# A minibinder against a ferric siderophore reductase domain protein

The starting design was a helical minibinder of 67 residues that found no well-defined position on its target, a ferric siderophore reductase C-terminal domain-containing protein from Dermatophilaceae. All structures and binding effects described here were computed, and none was tested by experiment.

Target sequence, possibly a single domain of the protein: MGAHPDLDDLAADITTHIGYVDVLAEGLGTALPHSCAQILTAQEAGEDPTASWREDVGRAQERRYRSAAPPTVGAAFVMQWYLQVVAVPAAFAAVLRDWVPDVSPEALRFDLDDVERYPVAESLGGSGIHRVPHPQMRLVEARKAYESHAMRFADSYSPGVKMGSRQRYGLVRDTWAASLDTARTSVLGEPSRLGLRESCCFLFALPGAITCSRCPRQRLR

Starting binder: MKLSREAKFALAQIMQDEGTPEIYLQAIKDILEAAAPHLTSEEVTEVRRLGLLAYFGDDEVVERLMR

Modelled complex:
Amino acid sequence: MGAHPDLDDLAADITTHIGYVDVLAEGLGTALPHSCAQILTAQEAGEDPTASWREDVGRAQERRYRSAAPPTVGAAFVMQWYLQVVAVPAAFAAVLRDWVPDVSPEALRFDLDDVERYPVAESLGGSGIHRVPHPQMRLVEARKAYESHAMRFADSYSPGVKMGSRQRYGLVRDTWAASLDTARTSVLGEPSRLGLRESCCFLFALPGAITCSRCPRQRLR
Amino acid sequence: MKLSREAKFALAQIMQDEGTPEIYLQAIKDILEAAAPHLTSEEVTEVRRLGLLAYFGDDEVVERLMR
Repeated sequence: MGAHPDLDDLAADITTHIGYVDVLAEGLGTALPHSCAQILTAQEAGEDPTASWREDVGRAQERRYRSAAPPTVGAAFVMQWYLQVVAVPAAFAAVLRDWVPDVSPEALRFDLDDVERYPVAESLGGSGIHRVPHPQMRLVEARKAYESHAMRFADSYSPGVKMGSRQRYGLVRDTWAASLDTARTSVLGEPSRLGLRESCCFLFALPGAITCSRCPRQRLR
Repeated sequence: MKLSREAKFALAQIMQDEGTPEIYLQAIKDILEAAAPHLTSEEVTEVRRLGLLAYFGDDEVVERLMR
């Protein structure tokens, strides 16, 4: 049977609240194909384990919008989506529970949609539950756990295009803020407090990105 | 309700958009217009509802916006 009933319950709750990602506790069945640990080990050794993922995202975007996508598009989406794999369980647990799950690279695996190549499933594998009953301290601990993992990805990510520290660390911060805001809105019924982000600058460079056509930079064109 | 692959992707696009309420509402409209040829009418309604709930958080607000 699964390793931890509390992880099963958390995973089911997150799946219910998000709706497009299946979150599950790691079990005895087939492991999801993409290990965060293997990706980071490869990146930190100077390899480029996300190259095919970025190419797939670029092709999917070109197909969907019938327009050439700059290589920066795949680079930005892949980083954001990887960071969401880490941020989602940390942020949702901090809101839903009195504990934080293990979101280290060793604890997280994920799977990608066959066509659009975004994360459609992730598994929570660690054995430890870290109880932090005080809500504000739990948010601090959850964010620290996320950032510990996220910063290793950001520091070692070499996407074949220029991606400076402002963009990388902006994505780290924005992804946490967005995941936590979604968790609070969905779970607590608080309206979203996010406004425009620096990550909307990526949509400024996407000639068919309908979802952010009202970005202030796009309106100035 | 169990969403098809296309409906899940539309929802993922919606929930990853950010901005003011006006920007978010326009993004929902635009994403669903692009996705609608691939969705049932029931899927369009459910994706819209889930997207609104993810931003506004309040069932009563979402119900009014669905009208």

Each round compared a variant with the working design, the best ranked up to that point, from which the variant had been made.

## The end of the first helix and the adjoining loop

Round 1 introduced D17F in the loop after the binder's first helix, where Asp17 had no assignable partner. The variant seemed, by prediction, to bind less strongly than the starting design. Its placement was also uncertain, so no contact explained the cost of trading a carboxylate for an aromatic ring.

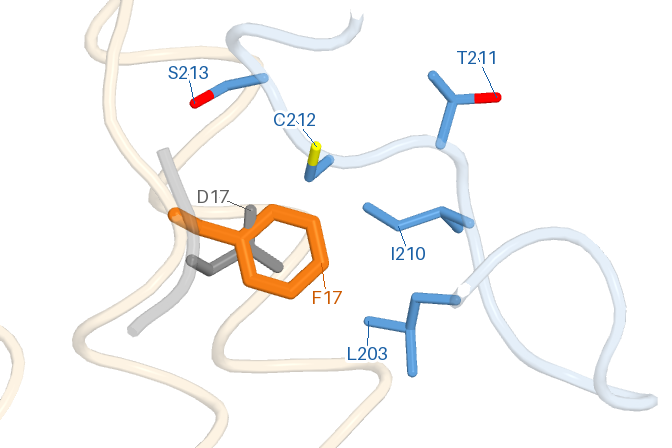
D17F, with the old side chain in gray, the new one in orange, and target residues Leu203, Ile210, Thr211, Cys212 and Ser213 in blue. Only one of the repeated predictions is pictured each time, with dashes for its possible hydrogen bonds; a bond that most other predictions lack is treated as absent in the text.

Round 2 combined Q16Y in the first helix with F56Q in the third, adding a ring at one site and removing one at the other. Neither original residue had reliable contacts. As a result of the pair, predicted affinity fell. The complex remained ill defined, and the loss could not be assigned to either substitution.

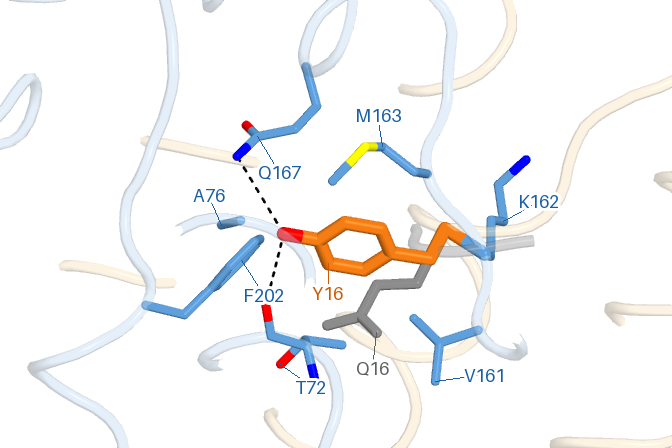
Q16Y, with the old binder laid onto the new pose, among target residues including Thr72, Ala76, Met163 and Phe202.

Round 3 changed binder Gln16 alone, still without a known partner, by Q16H. Compared with the working design, the histidine produced looser modelled binding. Again no dependable arrangement emerged to suggest why, and the starting sequence stayed in place.

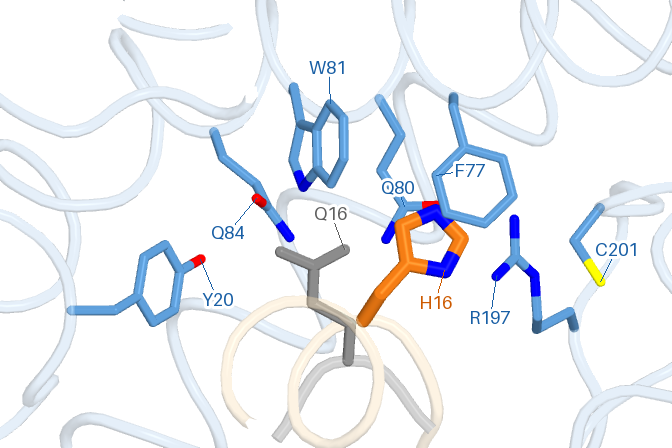
Q16H, shown with target residues including Tyr20, Gln80, Trp81 and Gln84.

## The third helix

Round 4 made L53K, replacing a leucine of the third helix whose contacts were likewise unknown. The prediction was enhanced binding, and L53K entered the working design. The binder now took a definite position, with its Lys53 just grazing target Thr185 and Ser186. A flexible side chain with a charged tip may have suited these hydroxyl-bearing residues better than leucine did, although such light contact was an incomplete explanation.

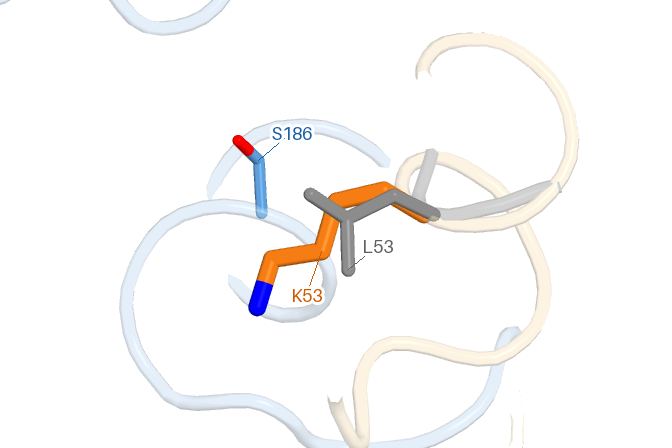
L53K, shown with target Ser186.

## The surfaces around target Tyr20 and Pro191

Round 5 tested L11F in the first helix, where binder Leu11 rested against Gly19 and Tyr20 of a target loop. The variant was flagged as probably far looser in binding than the working design, and it no longer had a reliable position. Glycine lets a neighbouring side chain come close to the backbone, and a space that fitted leucine may have been too shallow for a rigid ring. Leu11 was kept.

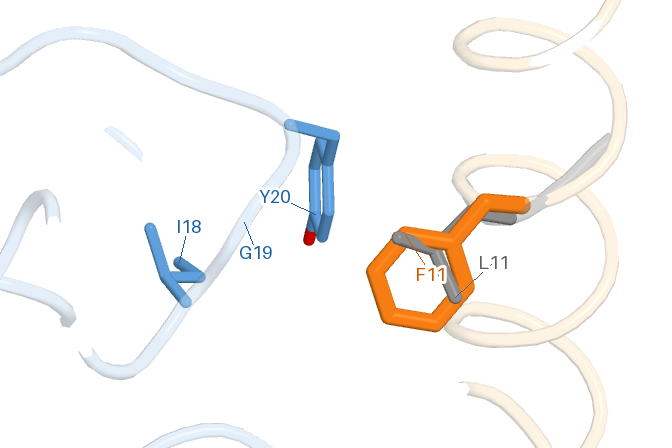
L11F, shown with target Ile18, Gly19 and Tyr20.

Round 6 made A12R at the next position, where the binder's alanine lay against target Tyr20 and Tyr118. Under this substitution, computed binding was much worse, and the working design stood. The arginine's contacts could not be defined, but a long, charged side chain was plausibly hard to accommodate among these rings with no acid to pair with.

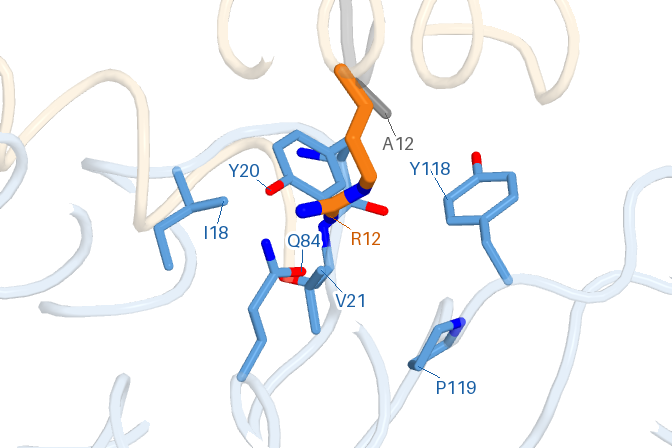
A12R, with the variant laid onto the earlier design's pose, among target residues including Tyr20, Gln84 and Tyr118.

Round 7 made F56L in the third helix, where binder Phe56 brushed target Thr185, Gly189, Glu190 and Pro191. In the model, the variant appeared to bind far less strongly than the working design, and its placement became uncertain. The slight contacts of Phe56 did not account for so large an effect. The ring, which was retained, may have helped to support the binder's own fold.

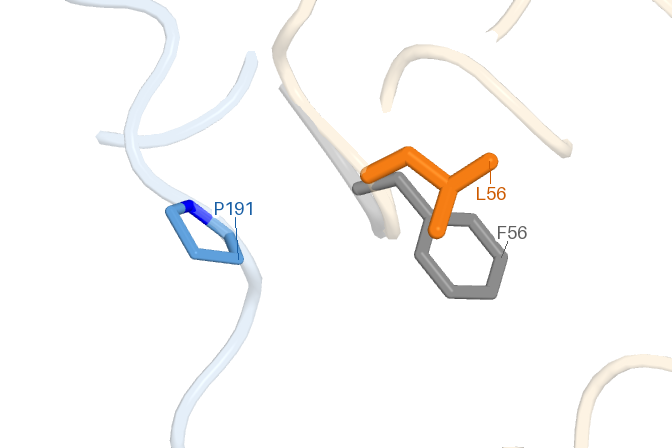
F56L, shown with target Pro191.

Round 8 returned to binder Ala12, beside target Tyr20 and Tyr118, with A12F. The result was a large gain in predicted affinity, and A12F joined L53K in the working design. Phe12 kept both tyrosine contacts and also reached target Trp81, while binder Gln16 gained hydrogen bonds to target Tyr20 and Gln80. The ring probably filled an aromatic hollow that a methyl group had left partly empty, seating the helix so that its polar groups could pair as well.

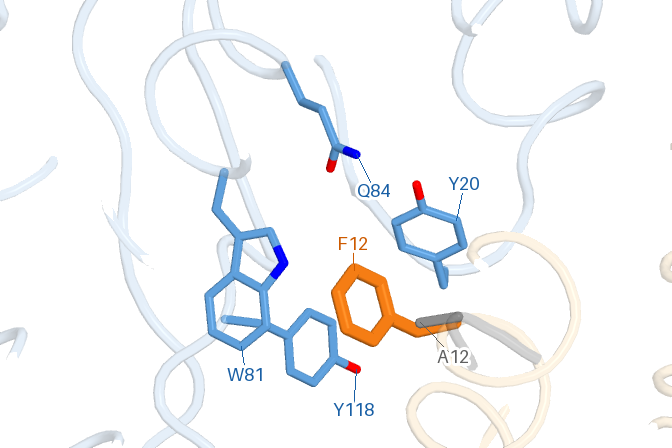
A12F, shown with target Tyr20, Trp81, Gln84 and Tyr118.

Round 9 made F12N, putting a small amide in place of the ring that met target Tyr20, Trp81 and Tyr118. Relative to the working design, this produced looser predicted binding, so Phe12 stayed. Asn12 still touched the tyrosines but lost Trp81, and a new contact between binder Glu18 and target Leu194 did not compensate. Taken with alanine and arginine, asparagine suggested that the site needed both bulk and a nonpolar surface.

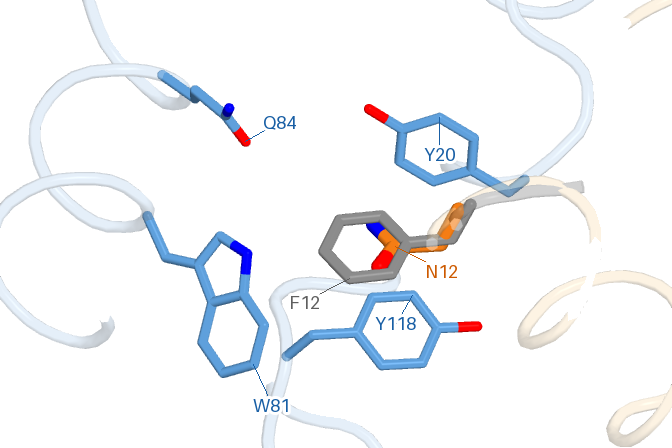
F12N, shown with target Tyr20, Trp81, Gln84 and Tyr118.

## The patches around target Ser186 and Ser213

Round 10 paired D17E with K53Y. Binder Asp17 lay at the fringe of target Ser213, and Lys53 by now sat against target Ser186. The prediction was reduced binding, and neither substitution was kept. Tyr53 held the Ser186 contact, but Glu17 found no steady partner. The binder shifted, bringing its Glu18 onto target Leu194 while losing the hydrogen bond from Gln16 to target Tyr20 and the backbone bond from Asp58 to target Gly189. Those losses may have caused the decline, but either substitution could have been responsible.

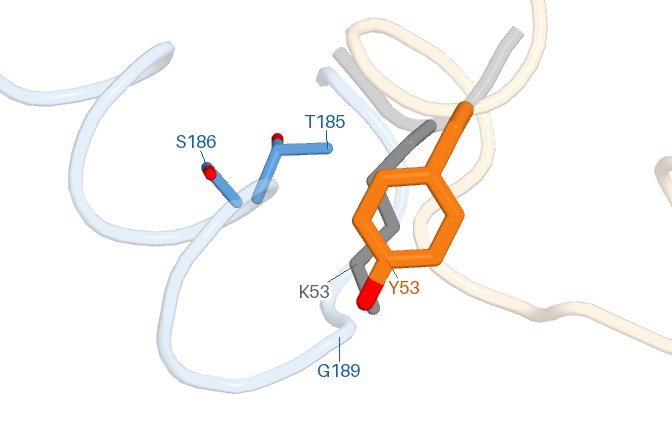
K53Y, shown with target Thr185, Ser186 and Gly189.

Round 11 applied D17F to the current working design, removing the aspartate that skimmed target Ser213. Its modelled binding was probably indistinguishable from that of the working design, which went unchanged. Phe17 lay against target Ile210 and Cys212, reasonable nonpolar partners for a ring, yet these contacts brought no evident advantage. The same substitution had ranked lower in round 1, so its effect apparently depended on the rest of the binder.

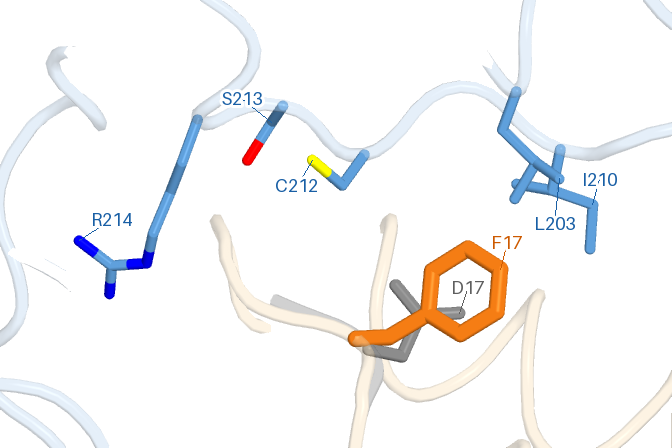
D17F, shown with target Leu203, Ile210, Cys212, Ser213 and Arg214.

Round 12 made G57N in the loop after the third helix, where binder Gly57 lightly met target Thr185, Gly189 and Glu190. Under G57N, predicted binding was far worse, and glycine was retained. Asn57 hydrogen-bonded to the backbone of target Ser186 and Val187 and pressed against Ser186 and Gly189, while the backbone of binder Ala54 gained bonds to target Thr185 and Ser186.

The binder had moved, however. Its Lys8 lost a salt bridge with target Asp22, its Gln16 lost the bond to target Gln80, and its Lys53 came away from Ser186. The new local bonds probably came at the expense of a better fit across the whole interface.

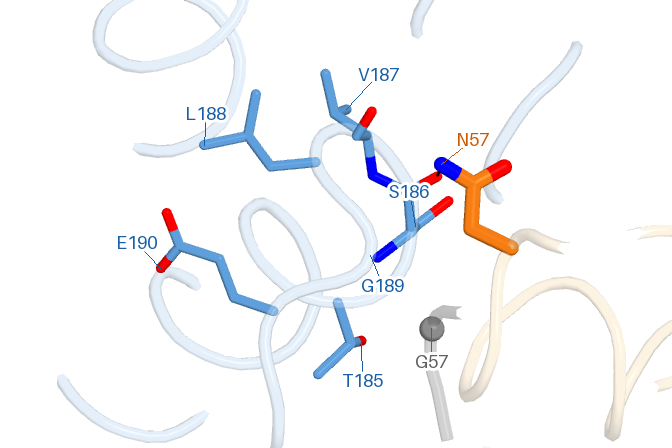
G57N, shown with the target segment from Thr185 to Glu190.

Round 13 made I23E in the second helix, where binder Ile23 had only marginal contact with target Ser213. The variant seemed in the model to bind about as strongly as the working design and was not adopted. Glu23 made no lasting target contact. The binder shifted and lost the backbone bond between its Asp58 and target Gly189, apparently at little net cost.

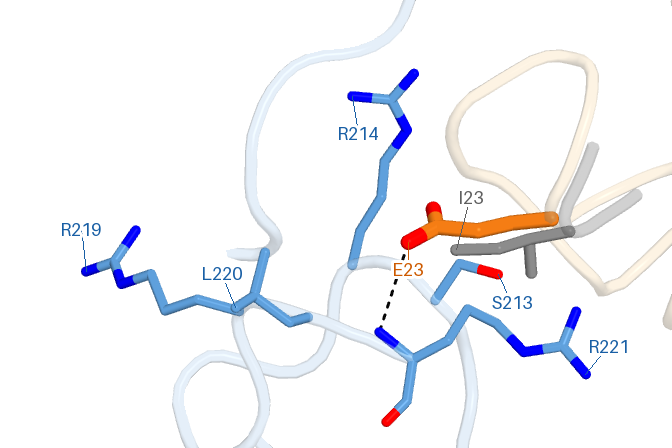
I23E, shown with target Ser213, Arg214, Arg219, Leu220 and Arg221.

Round 14 made Y55H in the third helix, where binder Tyr55 leaned on target Ser192 and shared a backbone hydrogen bond with it. Predicted affinity was neither gained nor lost, and tyrosine stayed. His55 preserved both interactions. A bond between backbones needs no particular side chain, which probably explained why another flat ring served equally well.

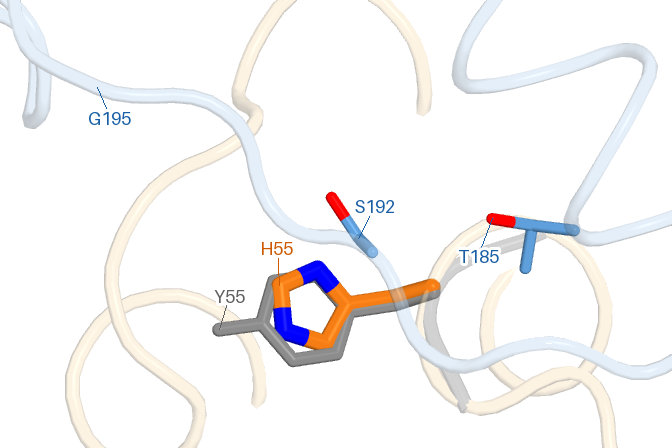
Y55H, shown with target Thr185, Ser192 and Gly195.

Round 15 combined D17F and I23E, replacing binder residues that each only grazed target Ser213. Compared with the working design, the pair produced tighter predicted binding, and both were carried forward. Phe17 rested on target Ile210, Glu23 formed a hydrogen bond to target Ser213, and binder Glu18 settled against target Leu194.

Neither substitution had helped alone in this same background, so the gain belonged to the combination. The ring may have held the loop so that Glu23 could reach the serine, and removing Asp17 may have spared the incoming glutamate a nearby negative charge. The Leu194 contact was unlikely to be the whole reason, since it had also appeared in lower-ranked variants.

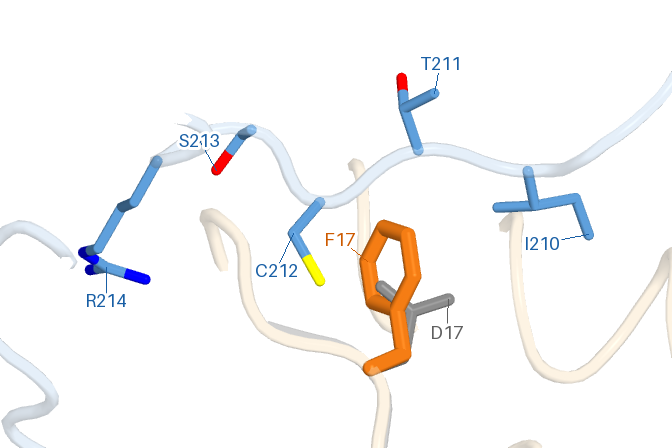
D17F, shown with target Ile210, Thr211, Cys212, Ser213 and Arg214.

## The interface as a whole

The best design of the series was that of round 15, carrying A12F, D17F, I23E and L53K. It was predicted to bind far better than the starting design, and its modelled interface was well defined.

Final binder: MKLSREAKFALFQIMQFEGTPEEYLQAIKDILEAAAPHLTSEEVTEVRRLGLKAYFGDDEVVERLMR

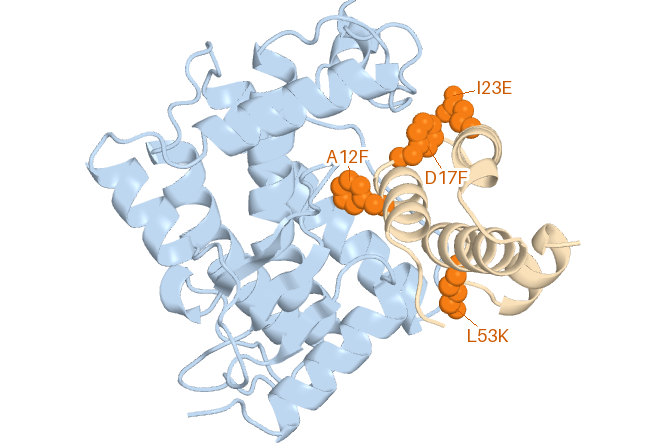
The final complex, with the target in pale blue, the binder in pale orange, and the side chains that differ from the start as orange spheres.

The binder's first helix carried most of the interface. Its Lys8, Leu11, Phe12 and Met15 gathered around target Tyr20, and its Gln16 hydrogen-bonded to target Tyr20, Gln80 and Gln84. Binder Phe9 lay against target Arg64, Glu116 and Tyr118. Salt bridges joined binder Arg5 to target Asp113 and Asp114, and binder Lys8 to target Asp22. Positions 5, 8, 9 and 15 were never varied, so the case for basic residues at the first two and nonpolar ones at the others rested on modelled contacts alone.

Among the binder positions tested, the predictions favored a large, nonpolar ring at 12, facing target Tyr20, Trp81 and Tyr118, with leucine at 11. Glutamine was preferred at 16, though it was challenged only before the binder had a settled position. Elsewhere they favored lysine at 53, phenylalanine at 56 and glycine at 57, and accepted tyrosine or histidine at 55. Near target Ile210 and Ser213, they favored phenylalanine at 17 and glutamate at 23 only as a pair. They weighed against a ring at 11, a small, polar or charged residue at 12, a smaller side chain at 56, and an asparagine at 57 that gained local hydrogen bonds while the first helix lost its own.